# Mutations in a minibinder against an Opisthorchis viverrini peptidase A1 domain

The target is a peptidase A1 domain-containing protein from Opisthorchis viverrini.

Target sequence: MYKYFHVILLIGTSVVFGDKFIETPLKYCGPGLPCGDIAIGTPPQTMTVLFDSGSCHTWIRSVNSGTVFTSVPYDFRESSTYEPLAKTFSETYAACRISGRYMKEAITVAQFYCVHFTTQPVQIGEVMVQGVILAEAFEQSGACSQTRPFDGIFGLCLSSKTPETEPTIFEQLYKHGTFDTAVFSIWFKP

Starting binder: MRRRIALILARNERDEISIAKEELEPDSYVYIGLEDGRTLFIERLPDGSLRERLSDSIVITRVRI

This is the structural model for those sequences.
Amino acid sequence: MYKYFHVILLIGTSVVFGDKFIETPLKYCGPGLPCGDIAIGTPPQTMTVLFDSGSCHTWIRSVNSGTVFTSVPYDFRESSTYEPLAKTFSETYAACRISGRYMKEAITVAQFYCVHFTTQPVQIGEVMVQGVILAEAFEQSGACSQTRPFDGIFGLCLSSKTPETEPTIFEQLYKHGTFDTAVFSIWFKP
Amino acid sequence: MRRRIALILARNERDEISIAKEELEPDSYVYIGLEDGRTLFIERLPDGSLRERLSDSIVITRVRI
Repeated sequence: MYKYFHVILLIGTSVVFGDKFIETPLKYCGPGLPCGDIAIGTPPQTMTVLFDSGSCHTWIRSVNSGTVFTSVPYDFRESSTYEPLAKTFSETYAACRISGRYMKEAITVAQFYCVHFTTQPVQIGEVMVQGVILAEAFEQSGACSQTRPFDGIFGLCLSSKTPETEPTIFEQLYKHGTFDTAVFSIWFKP
Repeated sequence: MRRRIALILARNERDEISIAKEELEPDSYVYIGLEDGRTLFIERLPDGSLRERLSDSIVITRVRI
């Protein structure tokens, strides 16, 4: 009796529970270009971004960018969670320079749960993560594309590759506990 | 039929790899950013076979903006 009870408690305390994770539906906004929507601010403003493992920066087009492609730009005046930071942002993509300023904002993500040994995830709901550092872009110069199928770039690189950069949104969401493992995957289907 | 692709932030590394090998449809692929910063590419070919490549980085996009 006592042995079986002890074993049950030990097994119960050792059982690996499922993992929390974030899933974002994507679409192609060009050949091999994975784009998806992120929800920024309070109330959430939806922005279409390119998910780019080759970038360590995340930026979104702001109301003062002068270019409008697929949606209304991010408007800091409409968000109660907007906090501008002093640090400026600048990044060059080929011959196009994008610049602006860092901010703290809320990011809303769809959170899921999956038992460790199963492939059947269950959506738990949405979670708003406060104080996420990203850039609002409002200037561009150089030979920039006249058309863009997206309103920003979501960088997926790890900050350990570039020690002077801000933590990526991926790393910041991990630190906030919205998902359990510092792993991402990008799925492509025909 | 609508094509669906997704970003997943994250499950545990072992399970994410196992799910990819199990769930990839023919002519589909996945990039997995591992905990050590490396990237694993897994592709299910049209004949149903799997192909894997591990690298220090992925260039998923070289977009002009």

Every structure and binding effect described here is computed, not measured.

Variant 1. The binder is modified through Arg4Lys and Glu13Lys, and its predicted affinity rises. On the binder's first strand, Arg4 only grazes target Lys189, whereas Lys4 makes a main-chain hydrogen bond to it. In the helix, position 13 gives up its packing against target Val183. The strand may be better seated, though neither mutation can be credited alone. Both go into the new baseline.

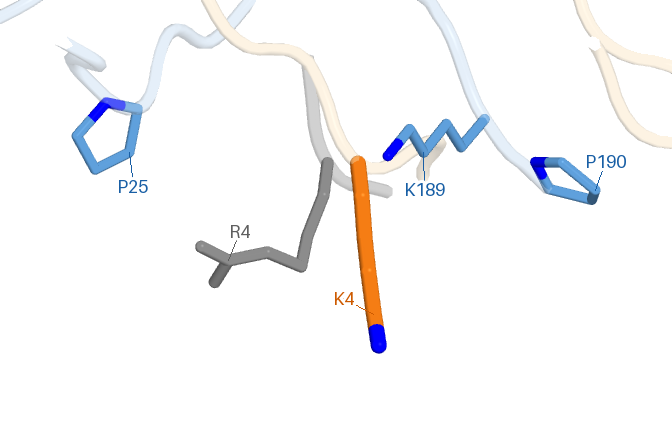
Arg4Lys, with the old side chain gray, the new one orange, and target Pro25, Lys189 and Pro190 blue. Here and below, any dashes link polar atoms that lie close in one sampled model; the description keeps to bonds found in a majority of the models.

Variant 2. Evaluated with Arg2Glu and Arg3Ile, the binder is predicted to bind more weakly than the baseline. In its N-terminal loop, position 2 stays peripheral, while position 3 trades target Lys189 for Tyr28. Main-chain bonds from binder Lys4 and Ala6 to target Lys189 and Trp187 disappear, so I suspect the strand pairing frays.

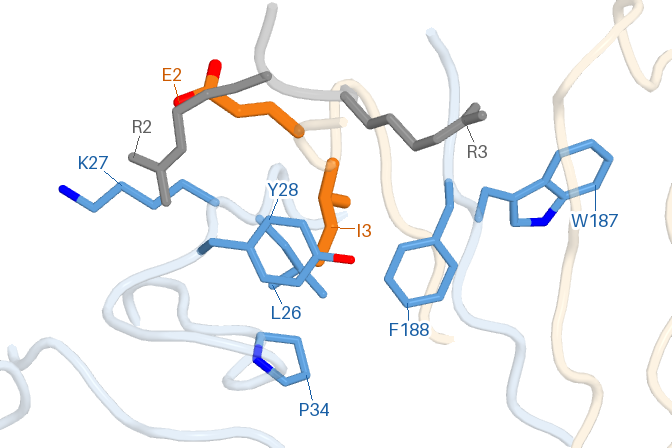
Arg3Ile and Arg2Glu near target Tyr28 and Phe188, with the old binder laid onto the new pose.

Variant 3. Ala6Arg with Gly33Ala produces tighter predicted binding than the baseline. Arg6 keeps the main-chain bond to target Trp187 and adds a salt bridge to target Glu23, despite the nearby positive charge of target Lys189. On the second strand, Ala33 keeps its backbone bond to target Phe184 and now packs against it too. Either addition could explain the gain, and both mutations join the baseline.

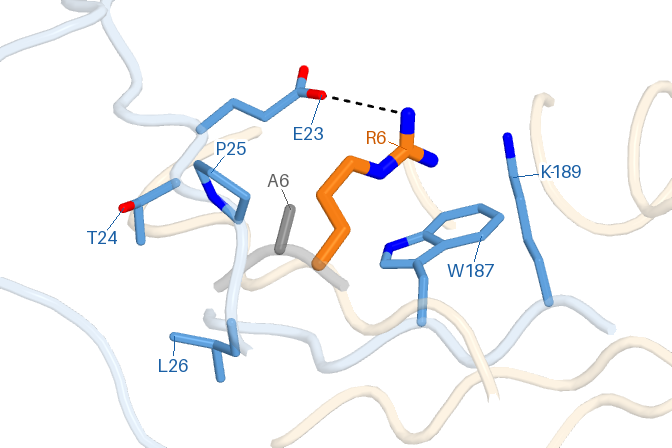
Ala6Arg with target Glu23, Trp187 and Lys189.

Variant 4. Arg3Ile with Leu7Phe is a predicted regression from the baseline. Leu7, on the first strand, normally sits against target Leu26, Phe51 and Ile186. Here the pose shifts: Phe7 pairs with target Ile22 instead of Thr24, and Ile3 takes over binder Ile5's bond to target Leu26. The ring finds aromatic neighbours, but apparently at the price of a slipped strand register.

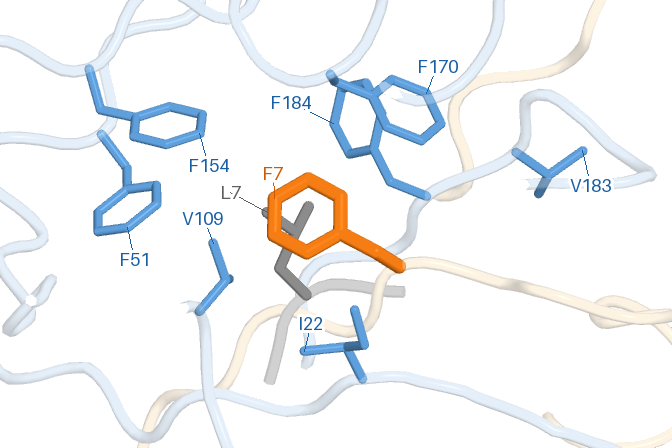
Leu7Phe among target Ile22, Phe51, Phe154 and Phe170, with the old binder laid onto the new pose.

Variant 5. The Ile8Pro, Ile65Pro variant is predicted to bind far less avidly than the baseline. No reliable complex emerges, so we have only the old contacts: Ile8 bonds to the backbone of target Ser185, and the terminal Ile65 rests on target Tyr93, Arg148 and Phe150. Proline lacks an amide hydrogen and would plausibly disrupt the first strand.

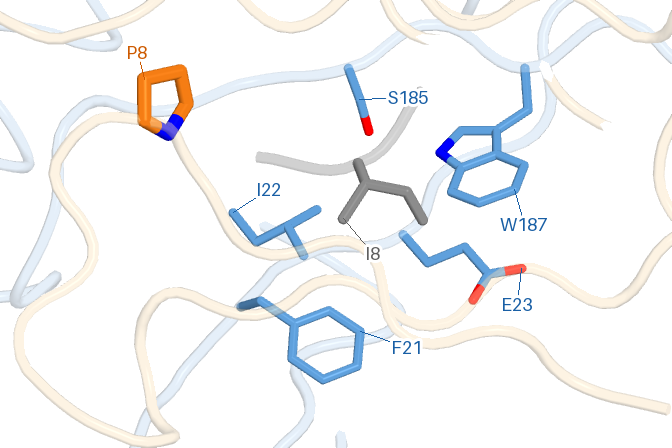
Ile8Pro laid onto the earlier design's pose, near target Glu23 and Ser185.

Variant 6. One would expect Arg2Glu with Leu7Phe to bind much more weakly than the baseline. Glu2 hardly reaches the target. Phe7 this time keeps the bond to target Thr24 and much the same hydrophobic surroundings, while binder Ala10 and Glu35 lose contacts with target Phe170 and Thr181. The ring may crowd the site, but these modest changes do not explain so large a drop.

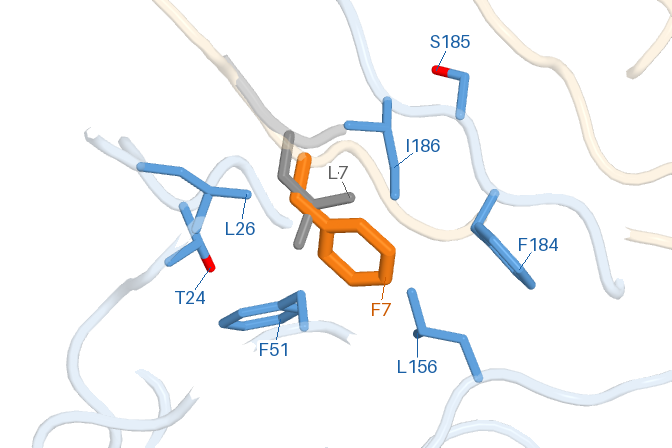
Leu7Phe with target Thr24, Leu26, Phe51 and Ile186.

Variant 7. With Asp27Glu and Ala33Ser, both on the second strand, predicted affinity falls. Either acid at 27 merely brushes target Pro190. Ser33 adds a hydrogen bond to the backbone of target Phe184, but binder Glu35 loses its bonds to target Thr181 and Ala182. The new bond may not repay that loss and the cost of desolvating a hydroxyl.

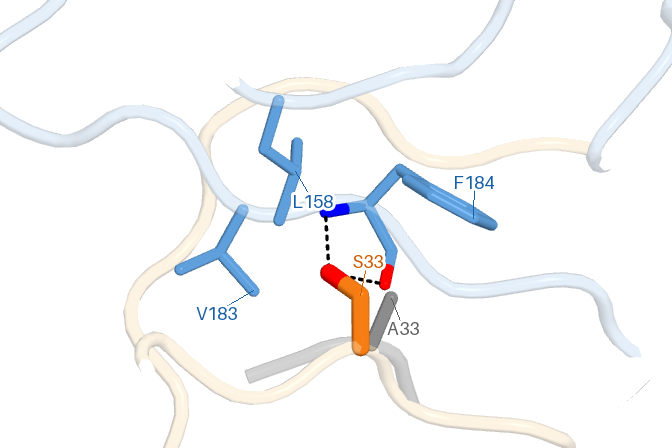
Ala33Ser beside target Leu158, Val183 and Phe184.

Variant 8. Evaluated with Ile60Thr and Val63Leu, the binder is predicted to bind far more weakly than the baseline. In the C-terminal loop, Ile60 normally bonds to target Ser53 and covers target Phe184 and Ile186, while Val63 lies on target Leu33 and Leu50. Thr60 retains only glancing contact and Leu63 nothing steady, suggesting that this tail has lost its hydrophobic anchors.

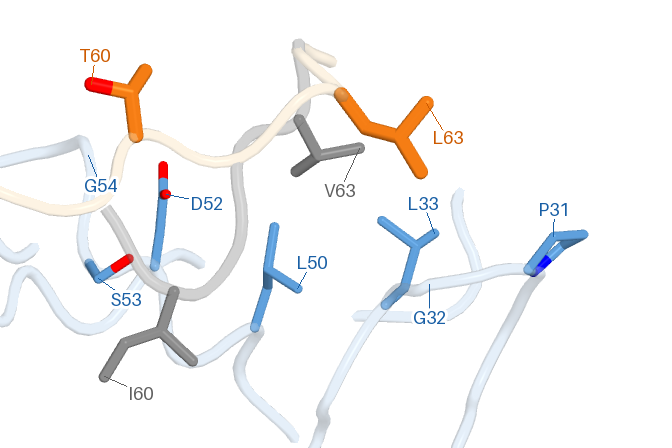
Val63Leu and Ile60Thr near target Leu33, Leu50 and Ser53.

Variant 9. Ile8Pro with Ala33Gly produces far looser predicted binding than the baseline, and the binder cannot be placed with confidence. Glycine removes the methyl group next to target Phe184, but earlier designs dock with Gly33. The likelier cause is proline interrupting the pairing with target Ser185, as suspected in variant 5.

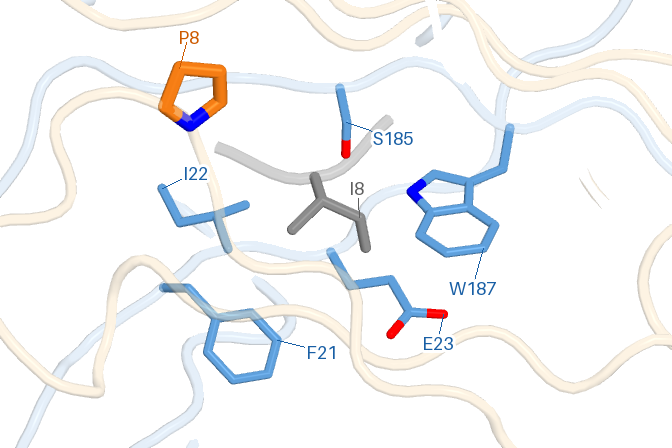
Ile8Pro laid onto the earlier design's pose, with target Phe21, Glu23 and Ser185.

Variant 10. Ala10Arg with Glu35His is a large predicted step back, again without a dependable pose. Both are loop positions: Ala10 tucks against target Phe170 and Phe179, and Glu35 hydrogen-bonds to target Thr181 and Ala182. A long, charged arginine probably suits that aromatic niche poorly, and histidine may not reproduce the carboxylate's bonds.

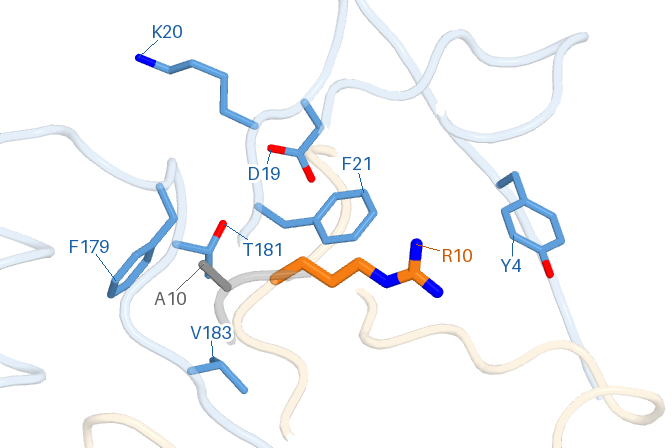
Ala10Arg with target Phe21, Phe179 and Val183.

Variant 11. The Leu7Ala, Ile60Ala variant is expected to bind much less avidly than the baseline. Ala7 keeps its backbone bond but no longer packs against target Thr24 or Ile186, and Ala60 lets go of target Phe184 and Ile186. Both truncations withdraw from the same hydrophobic surface, so lost burial is a reasonable explanation.

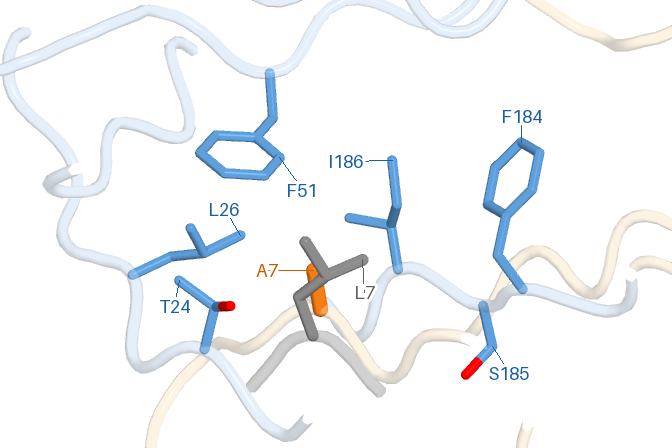
Leu7Ala with target Leu26, Phe51 and Ile186.

Variant 12. One would expect Ser28Thr with Val30Ser to bind far more weakly than the baseline. On the second strand, position 28 still leans on target Lys189, and Ser30 keeps contact with target Trp187 while adding a hydrogen bond. Binder Lys4, however, loses its bond to target Lys189. My reading is that the indole prefers valine's nonpolar surface, though the two mutations are not separated.

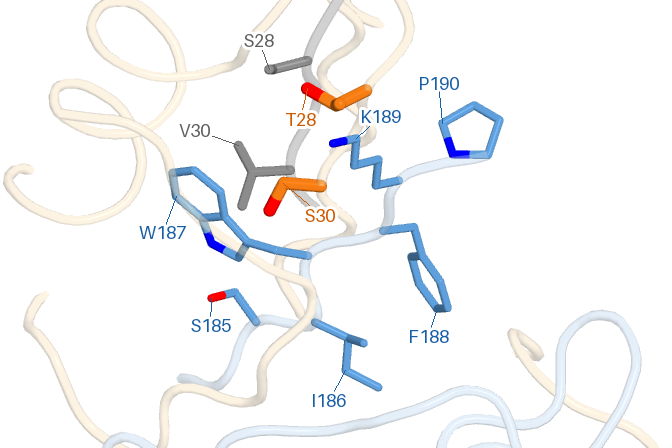
Val30Ser and Ser28Thr alongside target Trp187 and Lys189.

Variant 13. The binder is modified through Leu7Phe and Ile65Arg, and its computed affinity falls steeply. Phe7 loses the backbone bond to target Thr24 and moves to target Phe154 and Phe184. Arg65 gains a salt bridge to target Glu91 but leaves target Arg148 and Phe150. The ion pair seems insufficient to offset the disturbed packing at both sites.

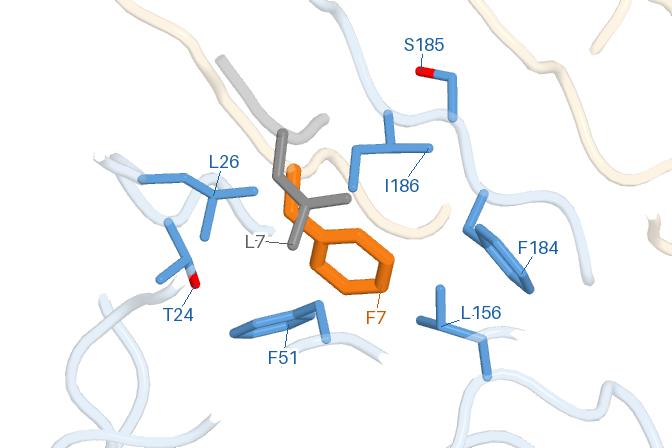
Leu7Phe near target Thr24, Phe51 and Phe184.

Variant 14. Evaluated with Leu9Thr and Ala20Phe, the binder is predicted to bind much more weakly, with no trustworthy pose. In the baseline, Leu9 reaches from the first strand to target Ile22, Phe170 and Phe184, and helical Ala20 meets target Trp187. Threonine could underfill the first site, and phenylalanine could overfill the second.

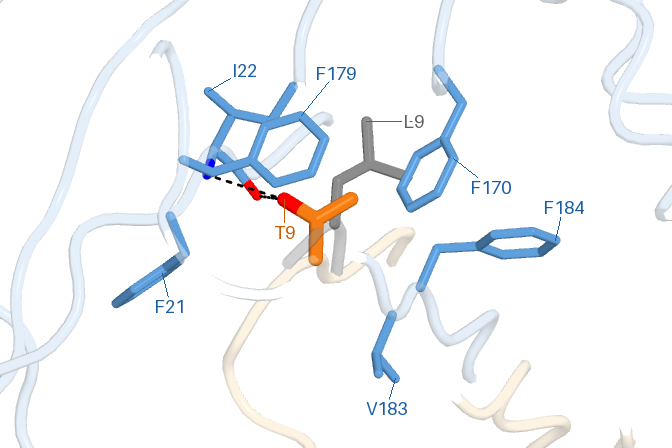
Leu9Thr among target Ile22, Phe170 and Phe184.

Variant 15. Asn12Pro with Tyr31Phe produces much looser modelled binding than the baseline. Loop residue 12 exchanges its hydrogen bond to target Asp19 for simple packing, while Phe31 preserves tyrosine's contacts with target Ile186 and Phe188. Proline may strain the loop, but the contacts leave the size of the loss unexplained.

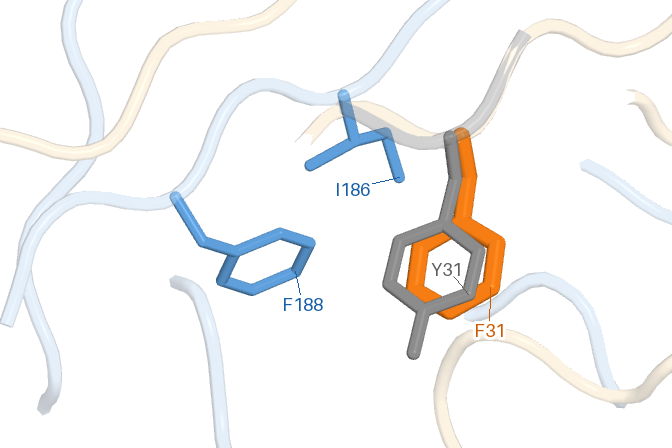
Tyr31Phe with target Ile186 and Phe188.

Variant 16. Ile58Gln with Thr61Val is a large predicted regression from the baseline. In the tail, Gln58 settles against target Leu158, which isoleucine only skims, and Val61 swaps packing on target Pro34 for a backbone bond to target Ser53. Binder Ile60 comes away from target Ile186, which may signal an unfavorable rearrangement of the tail.

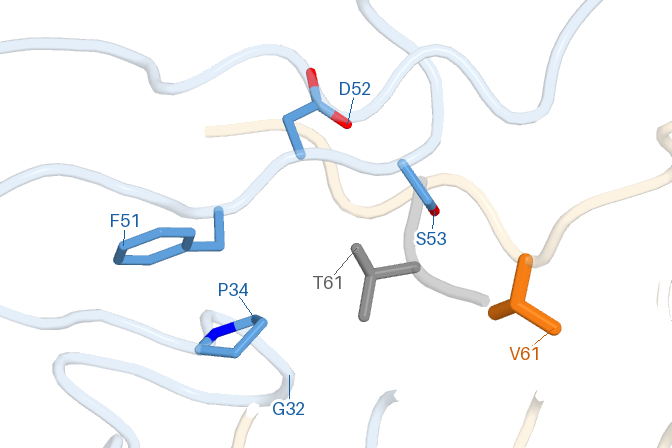
Thr61Val near target Pro34, Asp52 and Ser53.

The best design is variant 3, which carries Arg4Lys, Ala6Arg, Glu13Lys and Gly33Ala. It is predicted to bind far better than the starting binder, and its interface is modelled with confidence.

Final binder: MRRKIRLILARNKRDEISIAKEELEPDSYVYIALEDGRTLFIERLPDGSLRERLSDSIVITRVRI

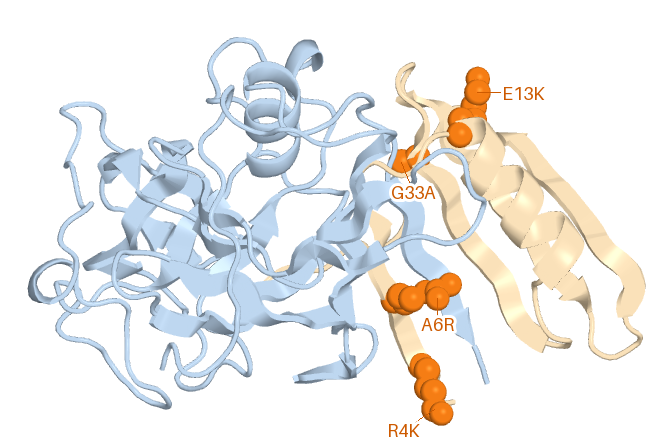
The final complex, with the target pale blue, the binder pale orange and the mutated side chains as orange spheres.

The predictions favor a binder that completes the target's sheet. Its first strand runs between target segments Ile22 to Leu26 and Val183 to Lys189, and its second pairs with the other edge of the latter. On the binder, they favor leucine at 7 and 9, alanine at 10, 20 and 33, and valine at 30 against target Trp187. Aliphatic residues at 60, 63 and 65 hold the tail. The favored polar contacts are binder Arg6 with target Glu23, binder Asn12 with target Asp19, and binder Glu35 with target Thr181.

Because the mutations come in pairs, each single-position preference is an inference. With that caution, the predictions argue against proline in the first strand, resizing Leu7, shrinking Ile60, and giving up strand pairing or hydrophobic packing for an extra polar bond.